The target is a stalk domain-containing protein from Paenibacillus peoriae.

Target sequence: MQIIRSAIMVPLRVTVNPLNFKVQVGNEKETIVLDNGLVTTTLTIGTNNYYVQSSHAIGMSTPTKLSAAPTITKGNVYVPVEMYNILYSESACRI

Starting binder sequence: MSARDVIEALEGMIEQIGSPKLVKKLFIGLYKSLSKEDRREAVQMLKNNYPEVYEEYRDEIEAAN

Predicted complex (target, then binder):
């Protein structure tokens, strides 16, 4: 099997559930906020910028680029799995 | 998503995510989105192609069913 550097895109709703993230519609058009009480992530469909910060807003948020922007297909949001690597690192260290 | 899609996602997650615990949690989330028939197919594919992963995930898979 030959691996090509491409994004592995997963459905957002089913992958956030085991991580206890609440999915909220953001203030900007096509913006989604994920929040589990420890980490907040803001993402925008079609924009490869992921804003990850503490839910308590102690640190500074800088955008992170991943292998792909979030997409929407037939009403379902898809994200690269890399997003969870960042989210889990921030959450797991504080538990 | 199909059973094949879930197994392919697992392969990518194993390569890209540095936490085996996170990979397992994400896999179970995807697995639970499948119909009962597709879950059985995904388990069969996992046993055939990645038996060591199946053994590691067995308890969580049974709990999800």
């Amino acid at each position: 099997m030959q691996i090509i550097r491409s994004a592995i895109m997963v459905p957002l709703r089913v992958t956030v559930n085991p991580l206890n993230f609440k999915v909220q519609v953001g203030n900007e058009k096509e913006t989604i906020v994920l929040d589990n009480g420890l980490v907040t992530t803001t993402l925008t469909i079609g924009t490869n910028n992921y804003y990850v910060q503490s839910s308590h807003a102690i640190g500074m948020s800088t955008p992170t680029k991943l292998s792909a922007a979030p997409t929407i297909t037939k009403g379902n949001v898809y994200v690269p799995v890399e997003m969870y690597n960042i989210l889990y690192s921030e959450s797991a260290c504080r538990i | 998503m199909s059973a094949r899609d879930v197994i392919e996602a697992l392969e990518g997650m194993i390569e890209q995510i540095g936490s085996p615990k996170l990979v397992k949690k994400l896999f179970i989330g995807l697995y639970k989105s499948l119909s009962k028939e597709d879950r059985r197919e995904a388990v069969q594919m996992l046993k055939n192609n990645y038996p060591e992963v199946y053994e590691e995930y067995r308890d969580e898979i049974e709990a999800a069913n």

All structures and binding effects here are model predictions, and experiments might show otherwise.

The first step makes Ala9→Ser/Glu11→Lys in the binder's first helix. Ala9 grazes target Ile8 and Val10, while Glu11 has no steady contact. The predicted interaction is essentially unaffected, so the starting sequence remains the working design. Ser9 only brushes target Ile8, and Lys11 stays unengaged. A backbone hydrogen bond from binder Gly18 to target Asn85 disappears at no evident cost.

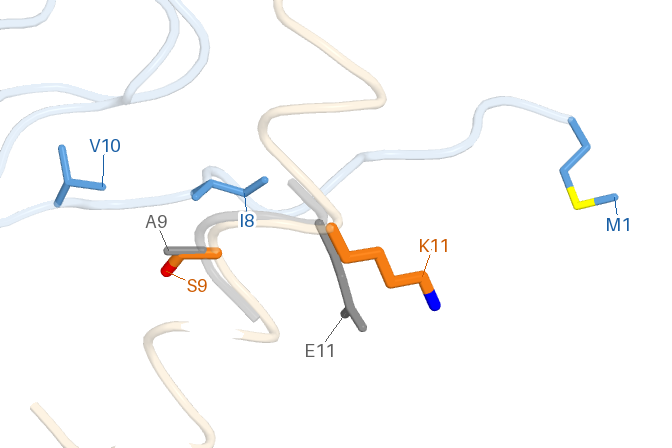
Ala9→Ser/Glu11→Lys with target Met1, Ile8 and Val10; close-ups show old side chains in gray, new ones in orange and target residues in blue. Throughout, dashed lines are the polar contacts of just the one model drawn; the text goes by what most predictions agree on, which may be fewer bonds.

Leu22→Asn/Leu30→Val alters the second helix, where Leu22 rests against target Leu19, Tyr84 and Tyr88, and Leu30 against target Pro11 and Thr15. With these replacements, predicted recognition deteriorates. The variant cannot be placed reliably on the target. Making one leucine polar and shortening the other probably weakens hydrophobic packing, though their effects cannot be separated.

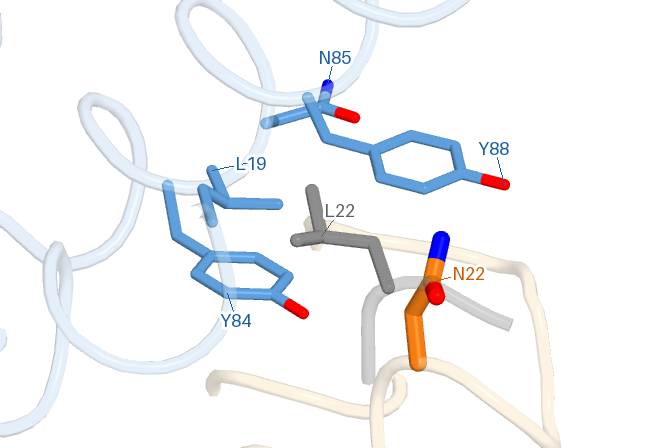
Leu22→Asn with target Leu19, Tyr84, Asn85 and Tyr88.

Ile17→Gln changes a residue in the loop between these helices that lies against target Asn85. Computed affinity is roughly maintained, and the working design stands. Gln17 finds no lasting partner and the Gly18 hydrogen bond is lost, but binder Leu22 now reaches target Asn85, perhaps compensating.

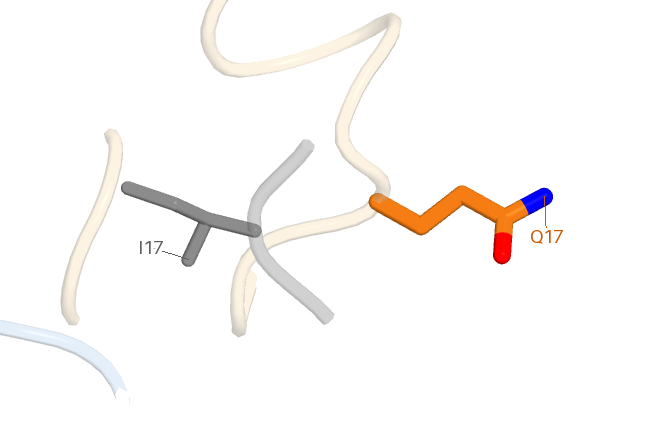
Ile17→Gln, with the old binder laid onto the new pose and no target residue close enough to draw.

Ile17→Leu replaces the same neighbor of target Asn85 with its isomer. Predicted affinity rises, and this variant becomes the working design. Leu17 keeps the contact and adds target Val81. Leucine branches farther from the backbone than isoleucine, which may bring its methyl groups within reach of the valine.

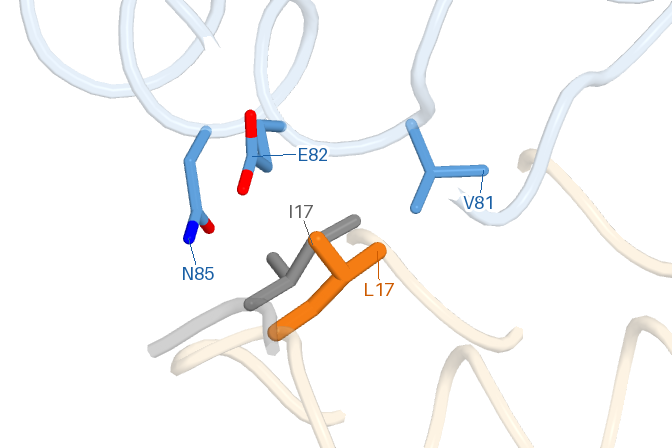
Ile17→Leu with target Val81, Glu82 and Asn85.

Gln16→Ile acts at the end of the first helix, where the glutamine lightly touches target Ile8, Val81, Glu82 and Asn85. Modelled engagement is comparable to that of the working design, which keeps Gln16. Ile16 settles against target Ile8, apparently trading several light contacts for a firmer one of similar worth.

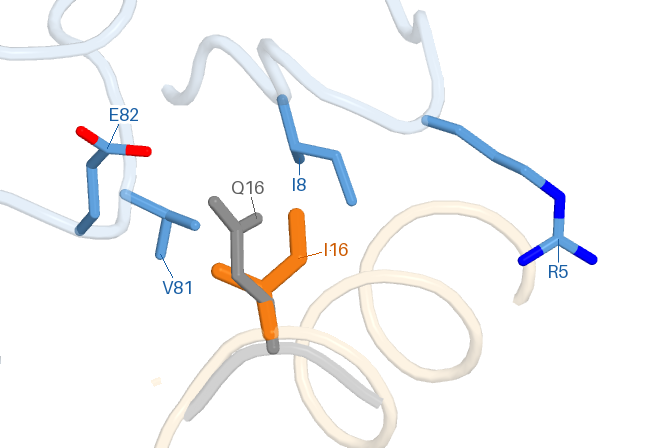
Gln16→Ile with target Arg5, Ile8, Val81 and Glu82.

Leu22→Phe/Lys25→Arg enlarges two binder residues that both meet target Leu19 and Tyr88, with Leu22 also meeting Tyr84. The predicted interaction suffers severely. No dependable binding geometry emerges. The phenyl ring may crowd a site that fits leucine, but the arginine could also be responsible.

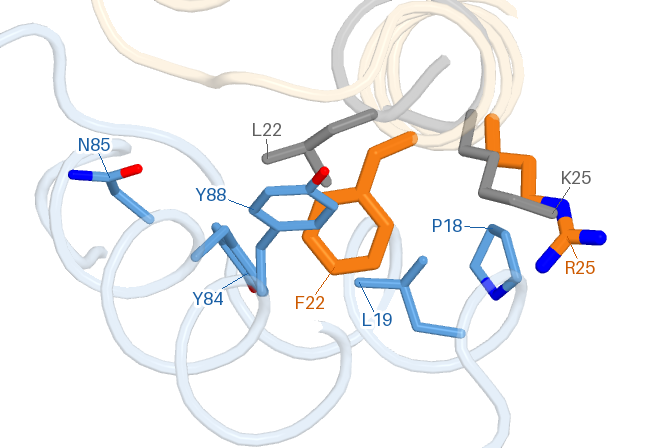
Leu22→Phe/Lys25→Arg with target Pro18, Leu19, Tyr84, Asn85 and Tyr88.

Met13→Ala/Leu17→Glu replaces two residues that lie against target Val81, with Leu17 also contacting Asn85. Recognition is predicted to deteriorate sharply, and the binder's placement becomes uncertain. Together the replacements would strip nonpolar cover from the valine and put a carboxylate near target Glu82, either of which could be costly.

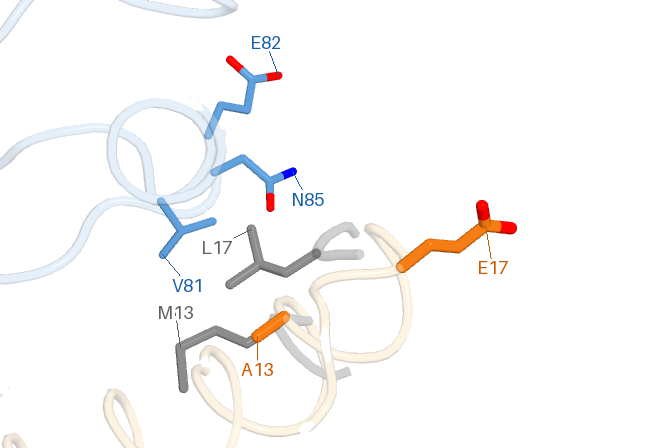
Met13→Ala/Leu17→Glu, laid onto the earlier design's pose, with target Val81, Glu82 and Asn85.

Leu30→Phe changes only the leucine that sits against target Pro11 and Thr15. Computed affinity decreases relative to the working design. The complex is too uncertain to assign contacts. Since both side chains are hydrophobic, the likely difficulty is the size or flat shape of the ring.

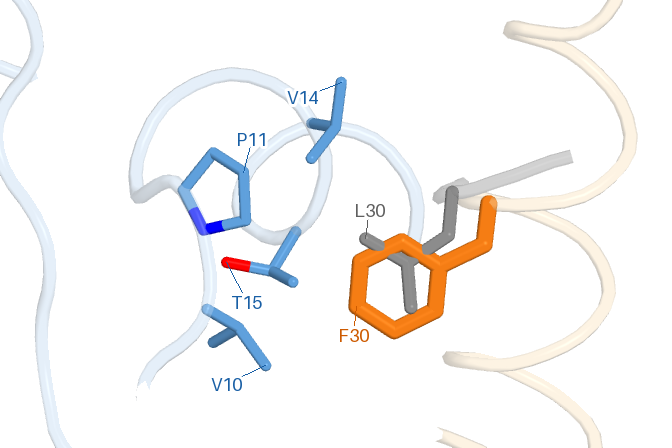
Leu30→Phe with target Val10, Pro11, Val14 and Thr15.

Leu17→Asn puts an amide in place of the loop residue touching target Val81 and Asn85. Predicted affinity falls. Asn17 holds neither contact and the Gly18 hydrogen bond is lost, although binder Leu22 gains target Asn85 and binder Leu26 gains target Leu19. Like glutamine earlier, asparagine fails to engage, suggesting that leucine's advantage lies in nonpolar contact with the valine.

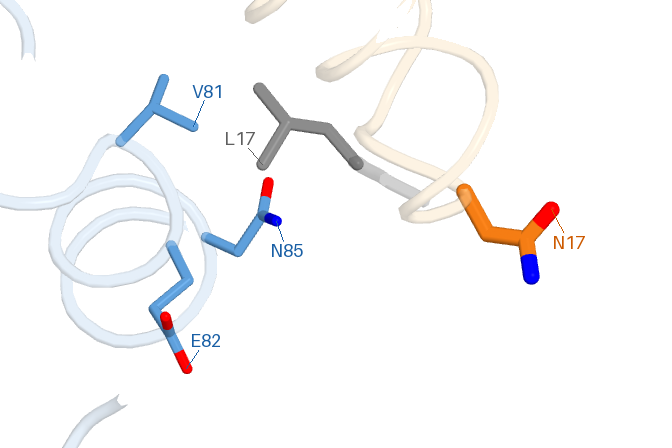
Leu17→Asn with target Val81, Glu82 and Asn85.

Lys25→Gly removes a side chain that runs along target Leu19 and Tyr88. Modelled engagement is reduced. Gly25 merely skims target Pro18. The lysine's hydrocarbon stem probably supplies useful packing, and glycine may also destabilize the binder's helix.

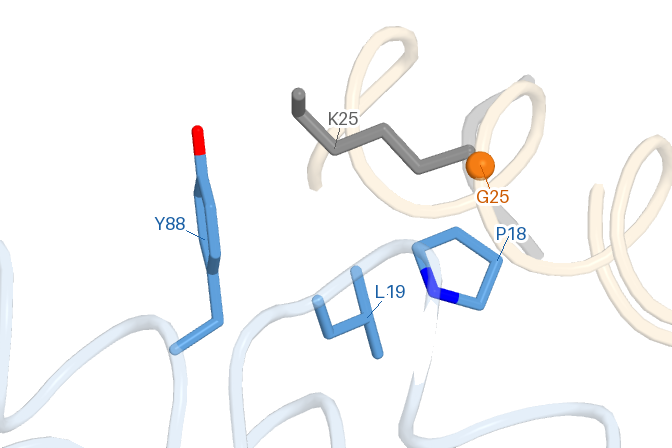
Lys25→Gly with target Pro18, Leu19 and Tyr88.

Leu22→Gln/Leu30→Lys revisits the leucines facing target Leu19, Tyr84 and Tyr88 at one end of the second helix and target Pro11 and Thr15 farther along. The predicted interaction suffers greatly, and no reliable complex results. Burying an amide and a charge on largely nonpolar surfaces would cost them their hydration, a plausible reason for the combined loss.

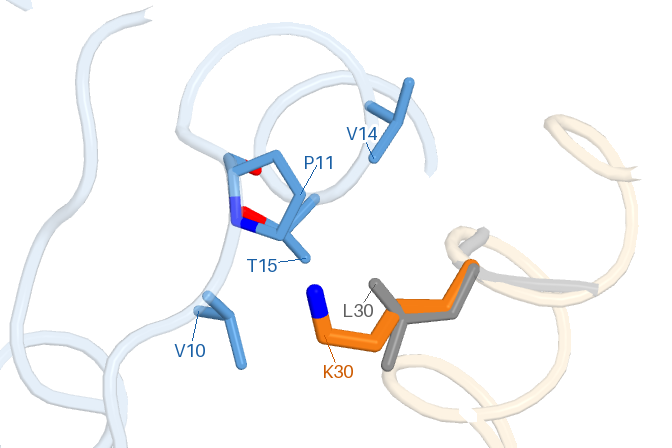
Leu30→Lys, laid onto the earlier design's pose, with target Val10, Pro11, Val14 and Thr15.

In Gln16→Tyr/Leu26→Arg, the outgoing glutamine brushes target Ile8, Val81, Glu82 and Asn85, and the leucine contacts target Thr15 and Tyr84. Predicted recognition deteriorates steeply, leaving the binding geometry unresolved. A long, charged arginine seems ill suited to the middle of the interface, although the tyrosine may contribute.

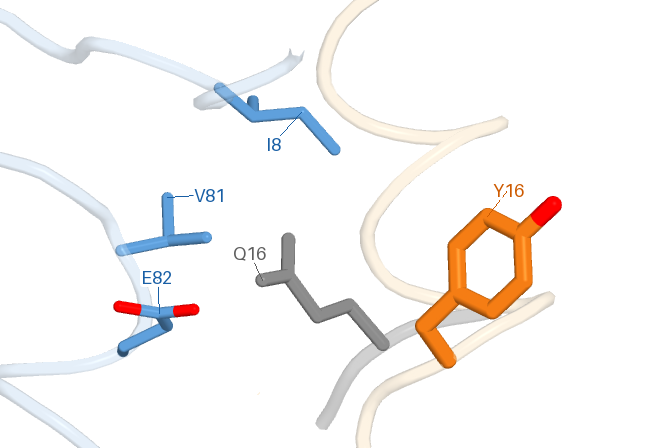
Gln16→Tyr, laid onto the earlier design's pose, with target Ile8, Val81 and Glu82.

Ala9→Met/Glu15→Arg changes two first-helix residues that have no steady target contact in the working design. Computed affinity increases, and both replacements are carried forward. Binder Met9 reaches target Val10 and Pro11, Arg15 grazes target Ile8, and binder Gln16 now rests on that isoleucine. Methionine's long nonpolar chain plausibly bridges a gap that alanine and serine cannot, but the gain belongs to the pair.

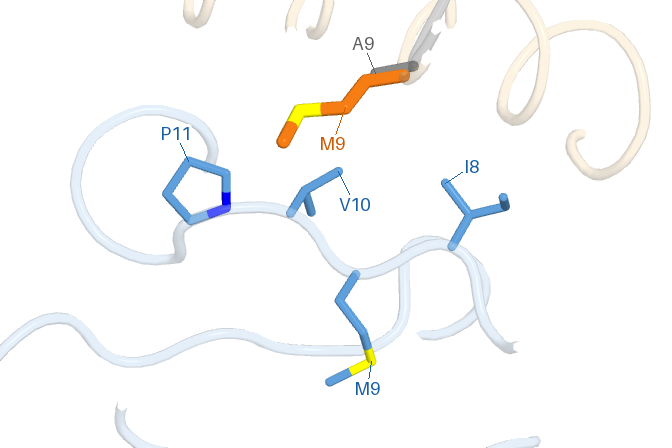
Ala9→Met with target Ile8, Met9, Val10 and Pro11.

Next comes Gln16→His/Leu30→Ser. Gln16 contacts target Ile8 and forms a backbone hydrogen bond with target Asn85, while Leu30 covers target Pro11 and Thr15. Affinity is expected to fall. His16 keeps those interactions and adds target Val81, whereas Ser30 only skims target Val14 and Thr15. Other contacts shift: binder Met9 trades target Pro11 for Thr15, binder Ser33 loses target Val14, and binder Met1 and Leu26 gain target Val14 and Pro18, respectively. Losing the leucine's bulk is the likelier cause, though it is not isolated.

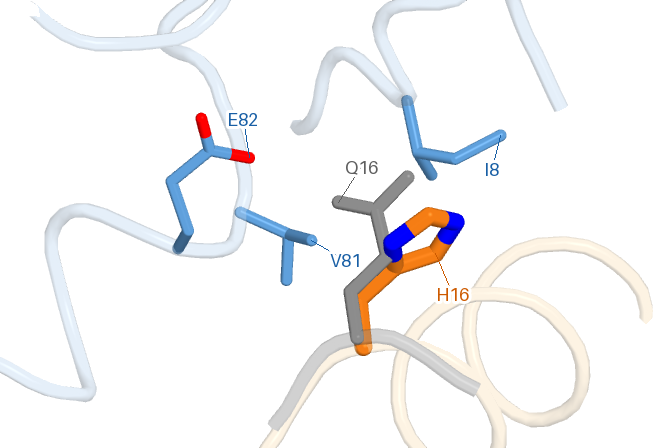
Gln16→His with target Ile8, Val81 and Glu82.

Gly12→Val/Leu26→Tyr enlarges a glycine that just reaches target Ile8 and the leucine against target Thr15 and Tyr84. Modelled engagement is far below that of the working design. No trustworthy arrangement of the chains is found. Either added bulk could hold the helices away from the target.

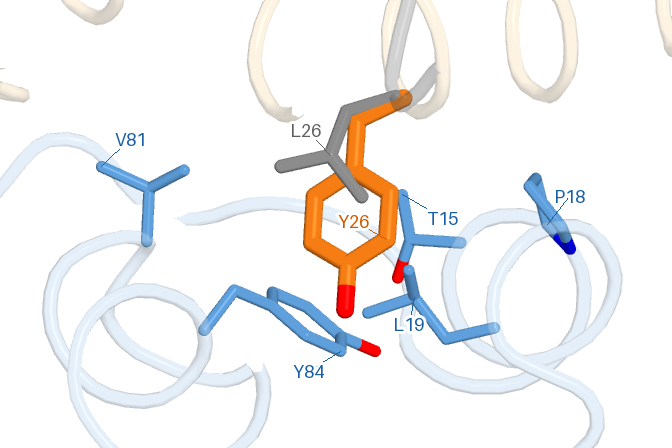
Leu26→Tyr, laid onto the earlier design's pose, with target Thr15, Pro18, Leu19, Val81 and Tyr84.

Lys21→Gln/Gly29→Ala alters the second helix, where Lys21 lightly touches target Tyr88 and Gly29 lightly touches target Val14 and Pro18. The predicted interaction benefits, and the pair enters the working design. Gln21 still only grazes the tyrosine, while Ala29 sits against target Pro18. Its methyl group probably fills a small gap and steadies the helix, though a contribution from Gln21 cannot be excluded.

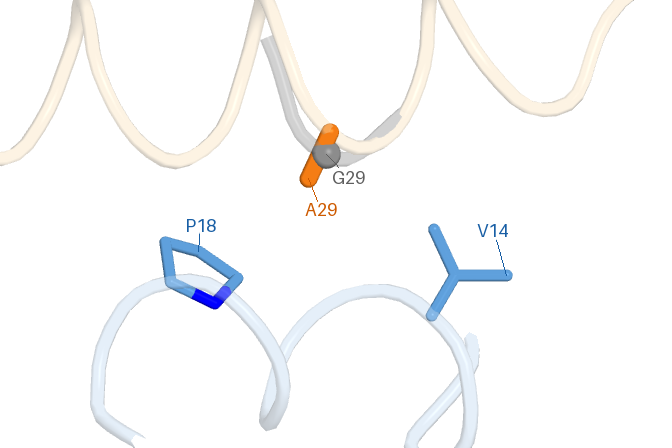
Gly29→Ala with target Val14 and Pro18.

Asn48→Arg changes a third-helix residue with no steady target contact. Predicted recognition continues about as before, and the replacement is not kept. Arg48 is equally unengaged, as suits a position away from the interface.

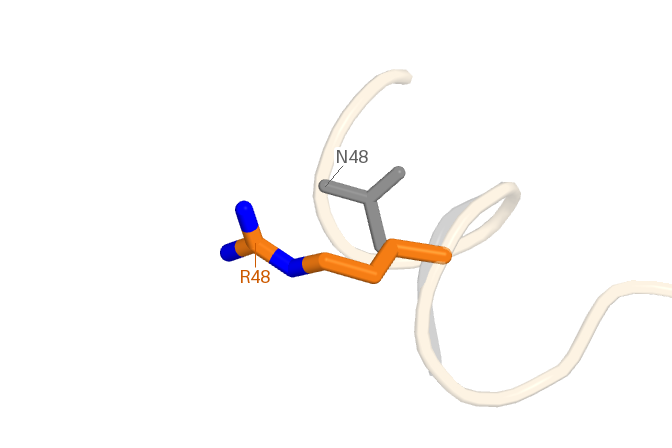
Asn48→Arg, with no target residue close enough to draw.

In Glu11→Arg/Gln16→Leu, the glutamate has no lasting partner, while the glutamine meets target Val81 and has a backbone hydrogen bond with target Asn85. Computed affinity is approximately maintained, so the working design is unchanged. Arg11 remains free, and Leu16 keeps both interactions while adding target Ile8. As with isoleucine, a more hydrophobic residue at position 16 brings no clear gain, perhaps because it lies at the interface's edge.

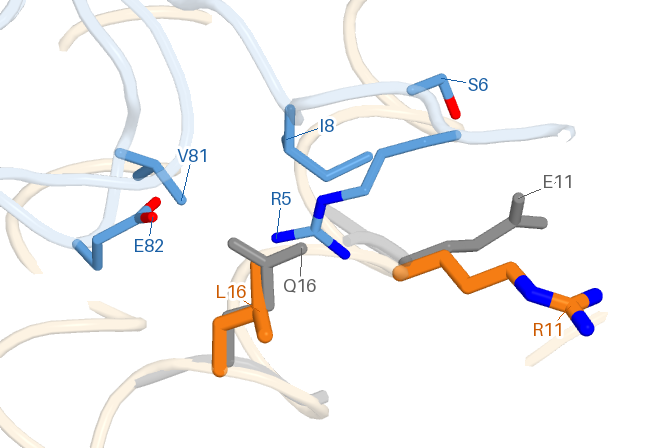
Glu11→Arg/Gln16→Leu with target Arg5, Ser6, Ile8, Val81 and Glu82.

The best design overall carries Ala9→Met/Glu15→Arg/Ile17→Leu/Lys21→Gln/Gly29→Ala. It is predicted to bind far better than the starting design, with a confidently modelled interface.

Final sequence: MSARDVIEMLEGMIRQLGSPQLVKKLFIALYKSLSKEDRREAVQMLKNNYPEVYEEYRDEIEAAN

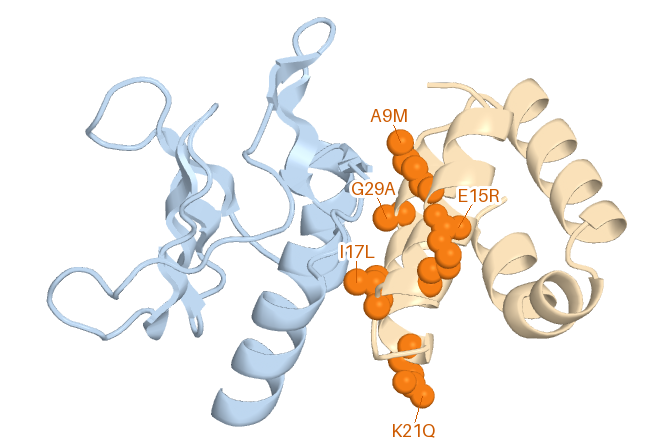
The final complex, with the target in pale blue, the binder in pale orange and side chains that differ from the start as orange spheres.

For this target, the predictions favor closely fitted, mostly aliphatic side chains. The binder's second helix supplies Leu22 against target Leu19, Tyr84 and Tyr88, Leu26 against target Thr15 and Tyr84, and Leu30 against target Pro11 and Thr15. Lysine at 25 is preferred to glycine and, with the small Ala29, covers target Pro18. Binder Met13 and Leu17 cover target Val81, beside backbone hydrogen bonds from binder positions 16 and 18 to target Asn85. Binder Met9 extends the interface to target Val10 and Pro11. The support for Met9 and Ala29 comes with their partners, Arg15 and Gln21.

Binder positions 11 and 48 tolerate a positive charge, and position 16 accepts glutamine, isoleucine or leucine. The predictions argue against polar residues at 17, glycine at 25 and phenylalanine at 30. Paired replacements also caution against shrinking Met13 or Leu30, enlarging Gly12, and putting polar, charged or aromatic side chains in place of the second helix's three interface leucines.